Mutating a minibinder against a carrier domain protein

The target is a carrier domain-containing protein from Pseudomonadota.

Target sequence: MGDTEISLATLWAELLNVDRVGRHDHFFELGGHSLLAVSLIGRLRQEGIDANVKALFEQPTLWEYAEITERMEMVL

Starting minibinder: SKSFEVSFSYEPKGEDPEMVEQILEVFKIFGEEVIEKNRNLSAKELKKLILKDLKREIKNGNLLPNIRALFKKILKDATFKVVEIN

Here is the predicted structure of the unmutated complex.
Amino acid sequence: MGDTEISLATLWAELLNVDRVGRHDHFFELGGHSLLAVSLIGRLRQEGIDANVKALFEQPTLWEYAEITERMEMVL
Amino acid sequence: SKSFEVSFSYEPKGEDPEMVEQILEVFKIFGEEVIEKNRNLSAKELKKLILKDLKREIKNGNLLPNIRALFKKILKDATFKVVEIN
């Protein structure tokens, strides 16, 4: 299920204003910064993903962050 | 060498408390980055510079409109301190 990584790459590209984001690309090397990270977190939380900024600083590559933010959807 | 501690505190007033915590953490990180680049300044000068730079980034950054509004609201009412550490 690579949908999380694909969705995240699309979102990163939009927020960072770049054409594309590869799975080994680094959020902060592509021009990301702390305030922009909150926009990412806000978008992910709207989609039901329990994301946090600290995790992005610890694992800032796309594939690593996708693994951290990947979660089972709440089924209620 | 001089060290400084940056803190922002804000009591949620109907906002999502988890988003508030994320924003306060980012404000702290931002302030720490400014201090790292300007370690020759006093705590008073650093406080003014951090506030000025943070307002500029909130206004001009590539932020979602609802996030920008939340940043502005929290920054306006937050308790913000810069303290020199012995």
């Amino acid at each position: 299920m690579g949908d999380t990584e694909i969705s995240l790459a699309t979102l990163w590209a939009e927020l960072l204003n770049v054409d594309r984001v590869g799975r080994h690309d680094h959020f902060f090397e592509l021009g990301g910064h702390s305030l922009l990270a909150v926009s990412l977190i806000g978008r992910l939380r709207q989609e039901g993903i329990d994301a946090n900024v600290k995790a992005l600083f610890e694992q800032p590559t796309l594939w690593e962050y996708a693994e951290i933010t990947e979660r089972m959807e709440m089924v209620l | 060498s001089k060290s400084f501690e940056v803190s922002f505190s804000y009591e949620p007033k109907g906002e999502d408390p988890e988003m508030v915590e994320q924003i306060l953490e980012v404000f702290k990180i931002f302030g720490e980055e400014v201090i790292e680049k300007n370690r020759n300044l006093s705590a008073k000068e650093l406080k003014k510079l951090i506030l000025k730079d943070l307002k500029r980034e909130i206004k001009n950054g590539n932020l979602l409109p609802n996030i920008r509004a939340l940043f502005k609201k929290i920054l306006k009412d937050a308790t913000f301190k810069v303290v020199e550490i012995n």

Every structure and binding effect here is a computed prediction, and none has been measured.

Q: Does Val26→Asn, in the binder's first helix, strengthen or weaken the predicted complex?

A: It weakens it. In the starting design, Val26 sits against the target's Ser34, Leu35, Val38 and Val53. With asparagine, the binder can no longer be placed with confidence. A polar amide probably suits this largely hydrophobic patch poorly. The starting design remains the parent, the best design so far, on which each step builds.

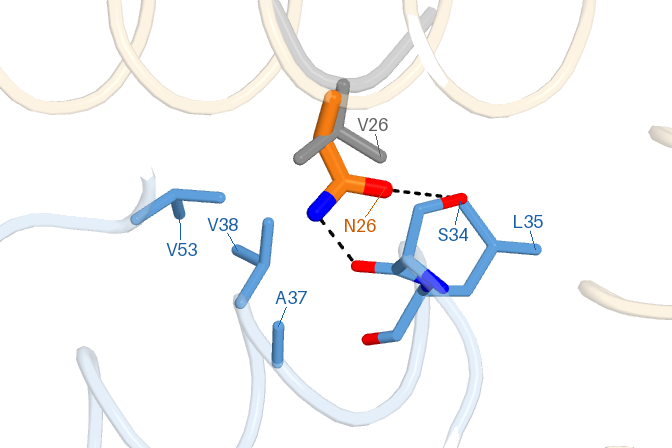
Binder Val26→Asn beside target Ser34, Leu35, Val38 and Val53, with the old side chain in gray, the new one in orange and target residues in blue. These views use one predicted model apiece and draw its polar contacts as dashes; the text counts only contacts that most of the models share.

Q: What is the predicted effect of Leu64→Met on binding?

A: Negligible. Leu64, in a binder loop, rests against the target's Ser39 and Arg43. Methionine keeps the Arg43 contact and meets Ser39 through a backbone hydrogen bond. Either flexible or branched hydrophobic chains seem acceptable here, and the parent stays.

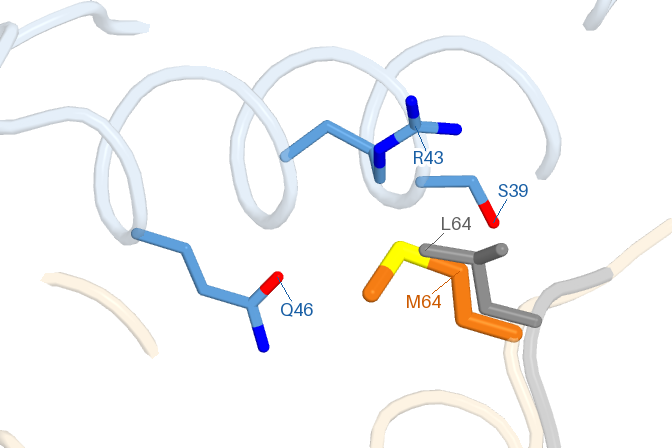
Binder Leu64→Met near target Ser39 and Arg43.

Q: Would Leu54→Met and Ile67→Phe together be expected to raise affinity?

A: No, predicted affinity stays flat. In the binder's second helix, Met54 only grazes the target's Leu35, which Leu54 sat against. In the third helix, Phe67 keeps isoleucine's contact with target Val38 and adds Gly42. Binder Glu25 and Phe27 also reach target Val53 and Leu35, respectively. Gains and losses may cancel, and neither mutation is kept.

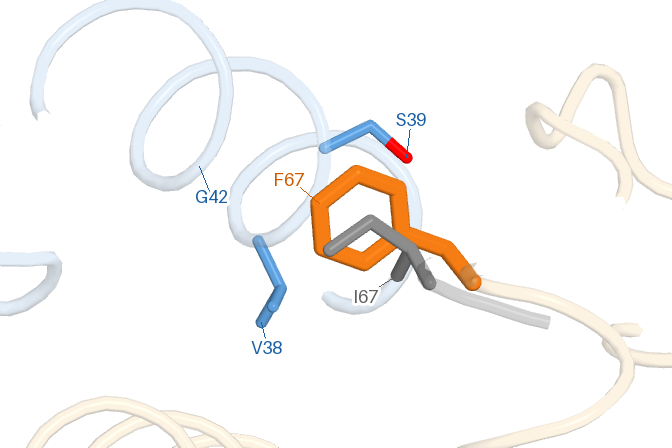
Binder Ile67→Phe near target Val38, Ser39 and Gly42.

Q: Does Val26→Pro make this a weaker binder in the prediction?

A: No, binding is about unchanged. Proline still touches the target's Ser34 and Val38 and adds a backbone hydrogen bond to Ser34, but gives up Leu35 and Val53. Elsewhere, binder Phe27 gains target Leu35 as Leu63 loses it, and binder Asn62 hydrogen-bonds to the backbone of target Glu14. The exchange looks even, so valine stays.

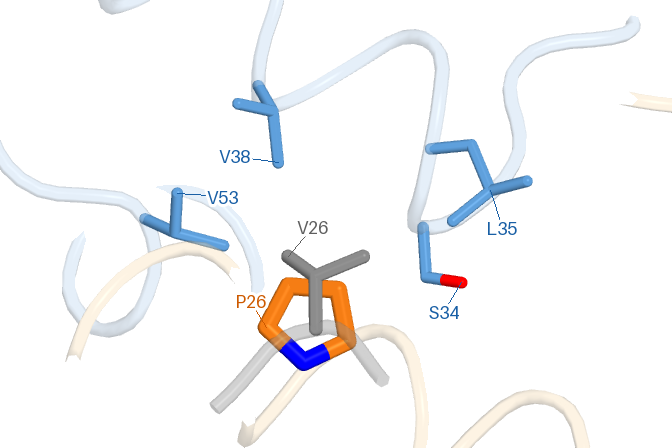
Binder Val26→Pro near target Ser34, Leu35, Val38 and Val53.

Q: Would Val26→Gly be worth keeping for binding?

A: Yes, predicted binding improves greatly. Valine's side-chain contacts disappear, leaving a backbone hydrogen bond to the target's Ser34, while binder Ile23 and Phe27 gain target Val38 and Leu35, respectively. Proline also has the hydrogen bond and the Phe27 contact, so these alone cannot explain the gain. Having no side chain probably lets the helix settle closer to the target. The Gly26 design becomes the parent.

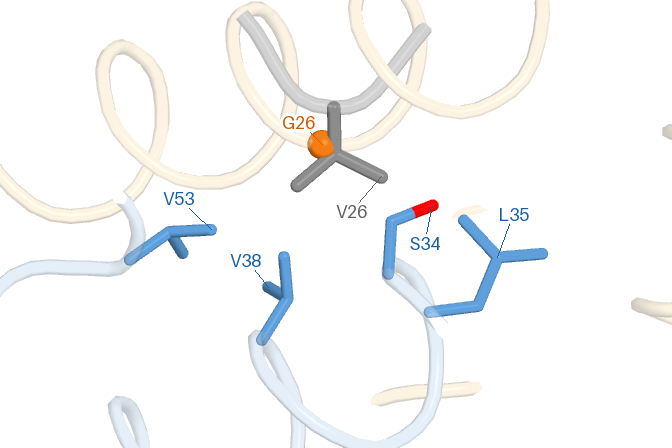
Binder Val26→Gly near target Ser34, Leu35, Val38 and Val53.

Q: Is there any predicted binding penalty from Ile58→Val?

A: None, and no bonus either. Both residues, in the binder's second helix, just brush the target's Leu35, so one carbon fewer probably matters little. Binder Ile67 picks up target Gly42 without evident benefit, and the parent stays.

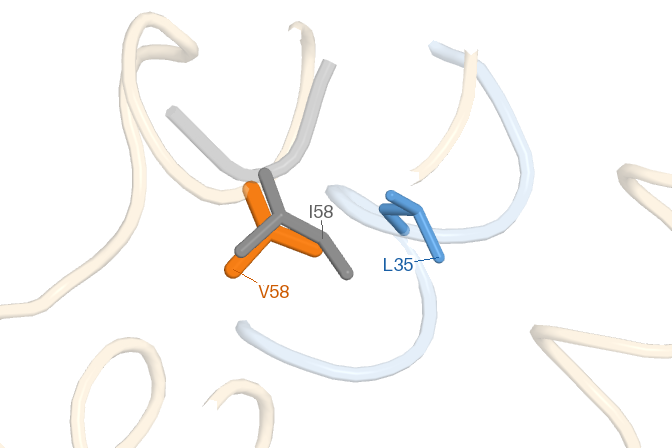
Binder Ile58→Val near target Leu35.

Q: Does Glu18→Asp strengthen or weaken the modelled complex?

A: It does neither. Glu18, in the binder's first helix, lies against the target's Arg45 and forms a salt bridge with it. The shorter aspartate hardly reaches that arginine, which suggests this particular bridge contributes little overall. Glutamate stays.

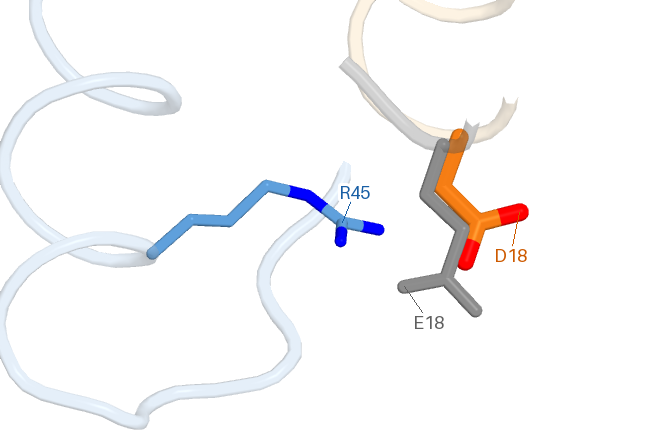
Binder Glu18→Asp near target Arg45.

Q: How would you sum up the predicted effect of Phe30→Tyr?

A: Neutral. Either ring, in the binder's first helix, leans on the target's Leu35, and the backbone hydrogen bond to Ser34 survives. The added hydroxyl appears to be tolerated without finding a partner on the target. The mutation is not kept.

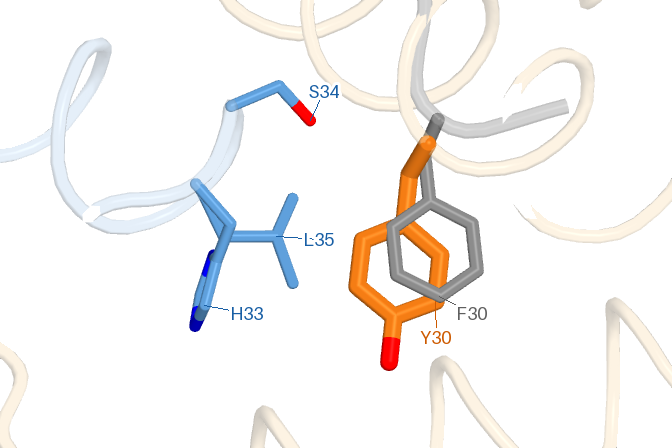
Binder Phe30→Tyr near target His33, Ser34 and Leu35.

Q: Would Met19→Leu be expected to raise affinity?

A: No, it erodes predicted affinity. Met19, in the binder's first helix, lies over the target's Gly42, while leucine makes only glancing contact with Gly42 and Arg45. Glycine leaves a shallow space on a helix surface, which long, flexible methionine probably fills better than branched leucine. Methionine stays.

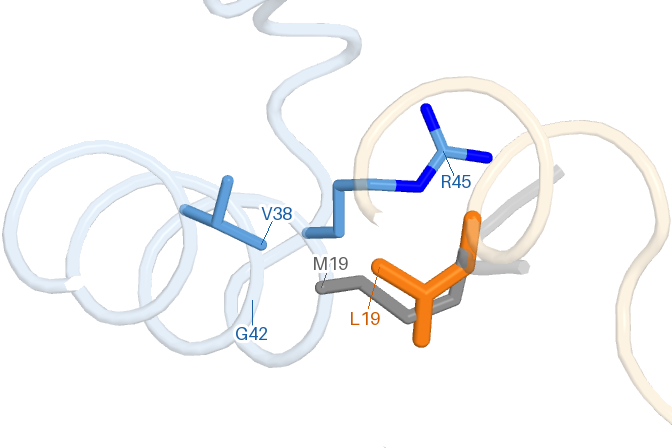
Binder Met19→Leu near target Val38, Gly42 and Arg45.

Q: Does Ile23→Val make this a weaker binder in the prediction?

A: No, a stronger one. Ile23, in the binder's first helix, presses against the target's Val38, whereas valine only skims it. No new contact explains the improvement, though a smaller side chain may ease crowding one turn from Gly26. Val23 joins the parent.

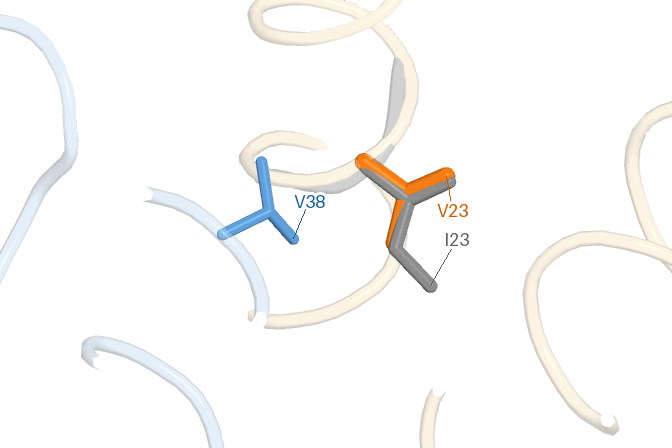
Binder Ile23→Val near target Val38.

Q: Would Glu18→Phe and Glu33→Lys together be worth keeping?

A: Yes, predicted binding improves. Glu18 forms a salt bridge with the target's Arg45 but also sits near the like charge of Asp50. Phenylalanine removes both interactions and lies against Ile41, Arg45 and Asp50, while binder Met19 gains Arg45. Further along the same helix, Glu33 only grazes target Phe57, and Lys33 has no lasting contact.

The ring is the likelier source of the gain, but neither mutation is tested alone. Both enter the parent.

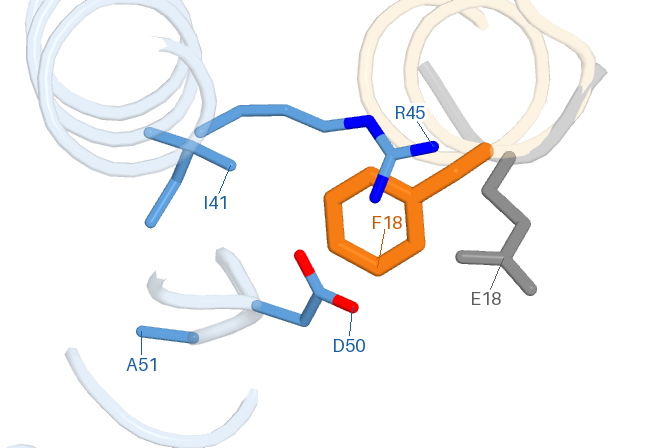
Binder Glu18→Phe near target Ile41, Arg45 and Asp50.

Q: Is there any predicted binding penalty from Phe71→Tyr?

A: Yes, there is a penalty. Phe71, in the binder's third helix, touches the target's Leu35 and Val38. Tyrosine keeps both and hydrogen-bonds to the backbone of Leu35, but two backbone hydrogen bonds vanish: binder Phe30 to target Ser34, and binder Leu64 to target Ser39. Making room for the hydroxyl may shift the binder. Phenylalanine stays.

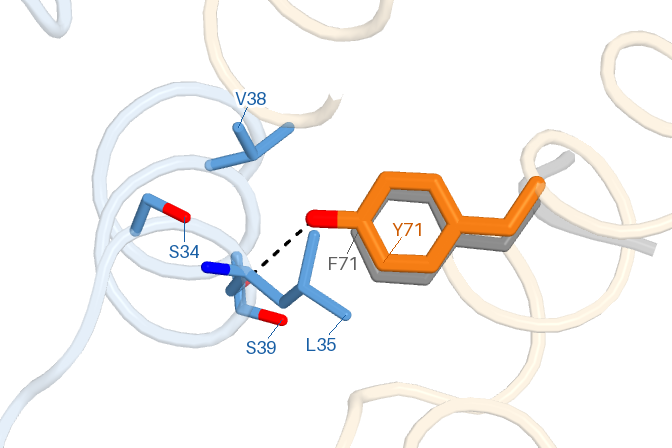
Binder Phe71→Tyr near target Ser34, Leu35, Val38 and Ser39.

Q: Do Gly26→Tyr and Glu57→Tyr together strengthen or weaken the modelled complex?

A: They weaken it greatly. Where glycine has only its backbone bond to the target's Ser34, Tyr26 hydrogen-bonds to Ser34 and touches it along with Leu35, Val38 and Phe57. In the binder's second helix, Tyr57 keeps target Leu35 but loses glutamate's contact and hydrogen bond with His33. Binder Gln22, Phe27 and Ile29 lose target Asn52, Leu35 and Ser34, respectively, as new contacts form around target Val53 and Lys54.

A large ring at 26 plausibly props the helix away, though losing the His33 bond could also matter. Neither mutation is kept.

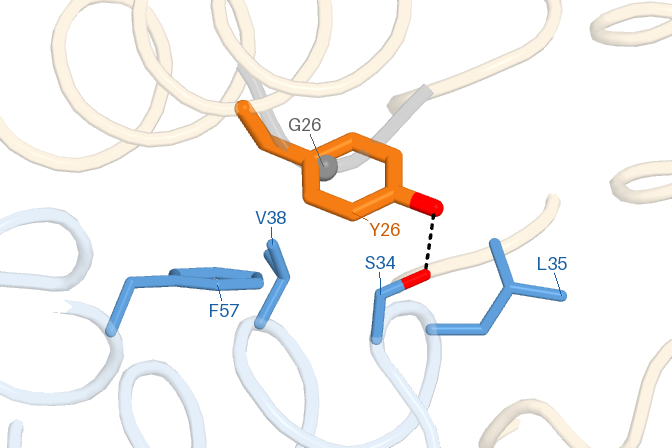
Binder Gly26→Tyr near target Ser34, Leu35, Val38 and Phe57.

Q: In brief, what is the predicted effect of Gln22→Phe?

A: A steep decline. Gln22, in the binder's first helix, touches the target's Ile41 and Asn52 and hydrogen-bonds to the backbone of Val53. Phenylalanine touches all three, plus Arg45, but cannot make that bond. It also seems to crowd its binder neighbours, since Phe18 loses target Ile41 and Asp50 and Met19 loses Arg45. Glutamine stays.

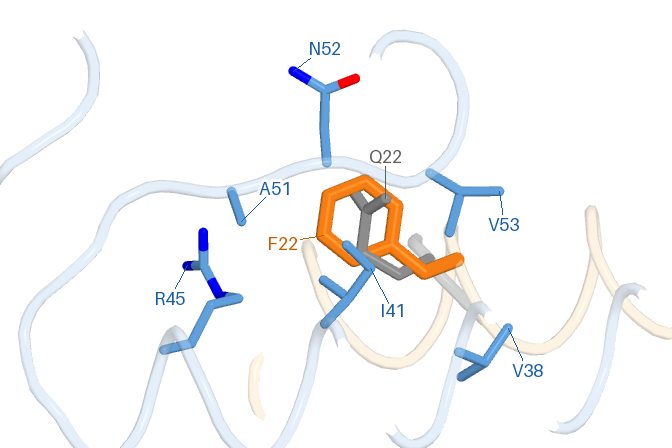
Binder Gln22→Phe near target Ile41, Arg45, Asn52 and Val53.

Q: Would Leu64→Ala be expected to raise affinity?

A: No, predicted affinity stays about level. In the current parent, Leu64 touches the target's Leu15 and Arg43 and makes a backbone hydrogen bond to Ser39. Alanine holds none of these reliably. Taken with the methionine result, this suggests the loop position carries little of the binding. The parent is unchanged.

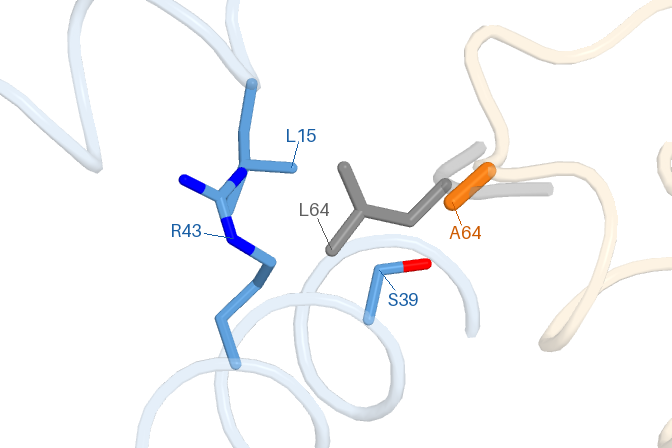
Binder Leu64→Ala near target Leu15, Ser39 and Arg43.

Q: Do Phe18→Arg and Met19→His together make this a weaker binder in the prediction?

A: Yes, much weaker. Arg18 trades the ring's contacts with the target's Ile41, Arg45 and Asp50 for a salt bridge to Asp50, and brings a positive charge close to Arg45. His19 keeps Gly42 and Arg45 but loses Ile41. Binder Val23 gains target Val38. Charge repulsion and the loss of hydrophobic cover on Ile41 are both plausible causes, and the blame cannot be divided between the mutations. Both are dropped.

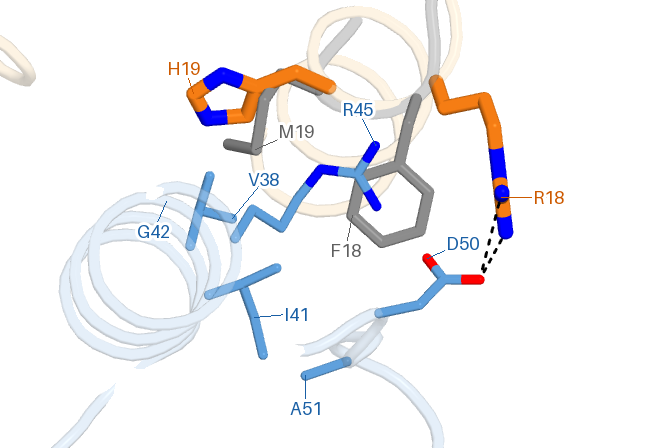
Binder Phe18→Arg and Met19→His near target Ile41, Gly42, Arg45 and Asp50.

Q: Would Asp16→Phe be worth keeping for binding?

A: No, predicted binding declines. Asp16, in the loop before the binder's first helix, forms a salt bridge with the target's Arg45, and phenylalanine finds no stable contact to replace it. Binder Phe18 gains target Asn52, while binder Leu64 loses its backbone bond to target Ser39. The missing salt bridge is the likelier cause, since this parent has no other to Arg45. Aspartate stays.

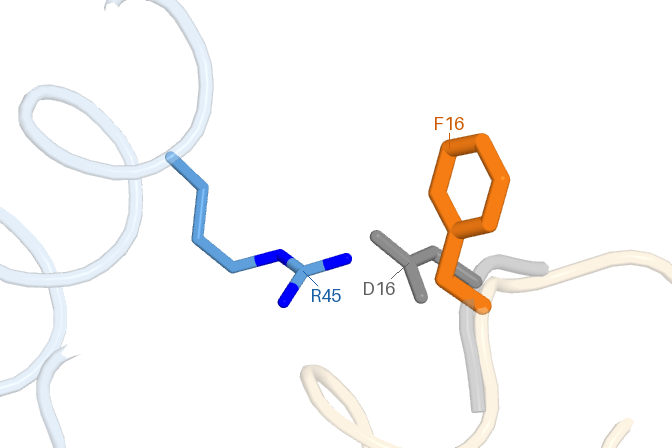
Binder Asp16→Phe near target Arg45.

The best design overall carries Glu18→Phe, Ile23→Val, Val26→Gly and Glu33→Lys. It is predicted to bind far better than the starting design, with a confidently modelled interface.

Final minibinder: SKSFEVSFSYEPKGEDPFMVEQVLEGFKIFGEKVIEKNRNLSAKELKKLILKDLKREIKNGNLLPNIRALFKKILKDATFKVVEIN

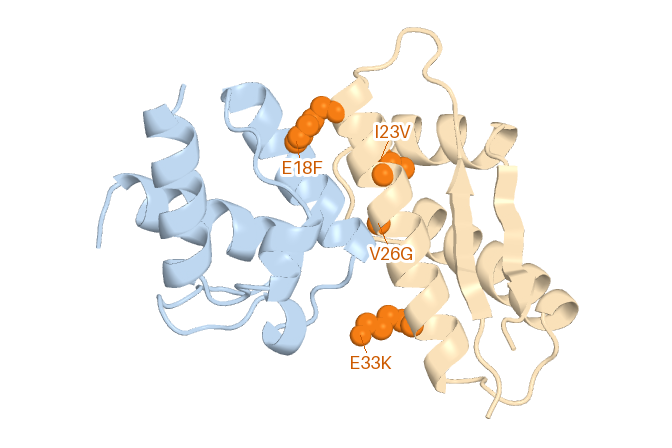
The final complex, with the target in pale blue, the binder in pale orange and the side chains that differ from the start as orange spheres.

The predictions favor a binder whose first helix has little bulk where it faces the target's Ser34 and Val38: glycine at 26, and valine over isoleucine at 23. Around that spot, binder Phe27, Phe30, Leu54, Leu63 and Phe71 surround target Leu35 with hydrophobic side chains, and Ile29 meets target Phe57.

Toward the target's Ile41, Gly42 and Arg45, the favored design offers methionine at 19 and phenylalanine at 18, the latter tested only alongside Lys33. The predictions also favor aspartate at 16 to pair with target Arg45, and glutamine at 22 to bond with the backbone of target Val53. Binder Glu57 hydrogen-bonds to target His33, and Asn62 to the backbone of target Glu14 and Leu15, though neither is tested alone. Binder positions 58 and 64 tolerate the substitutions tried, and 30 accepts either ring.

The predictions argue against asparagine at 26, leucine at 19, phenylalanine at 16 or 22, and tyrosine at 71, as well as the pairs Tyr26 with Tyr57 and Arg18 with His19. On this target, they favor a close fit of the first helix over simply adding contacts.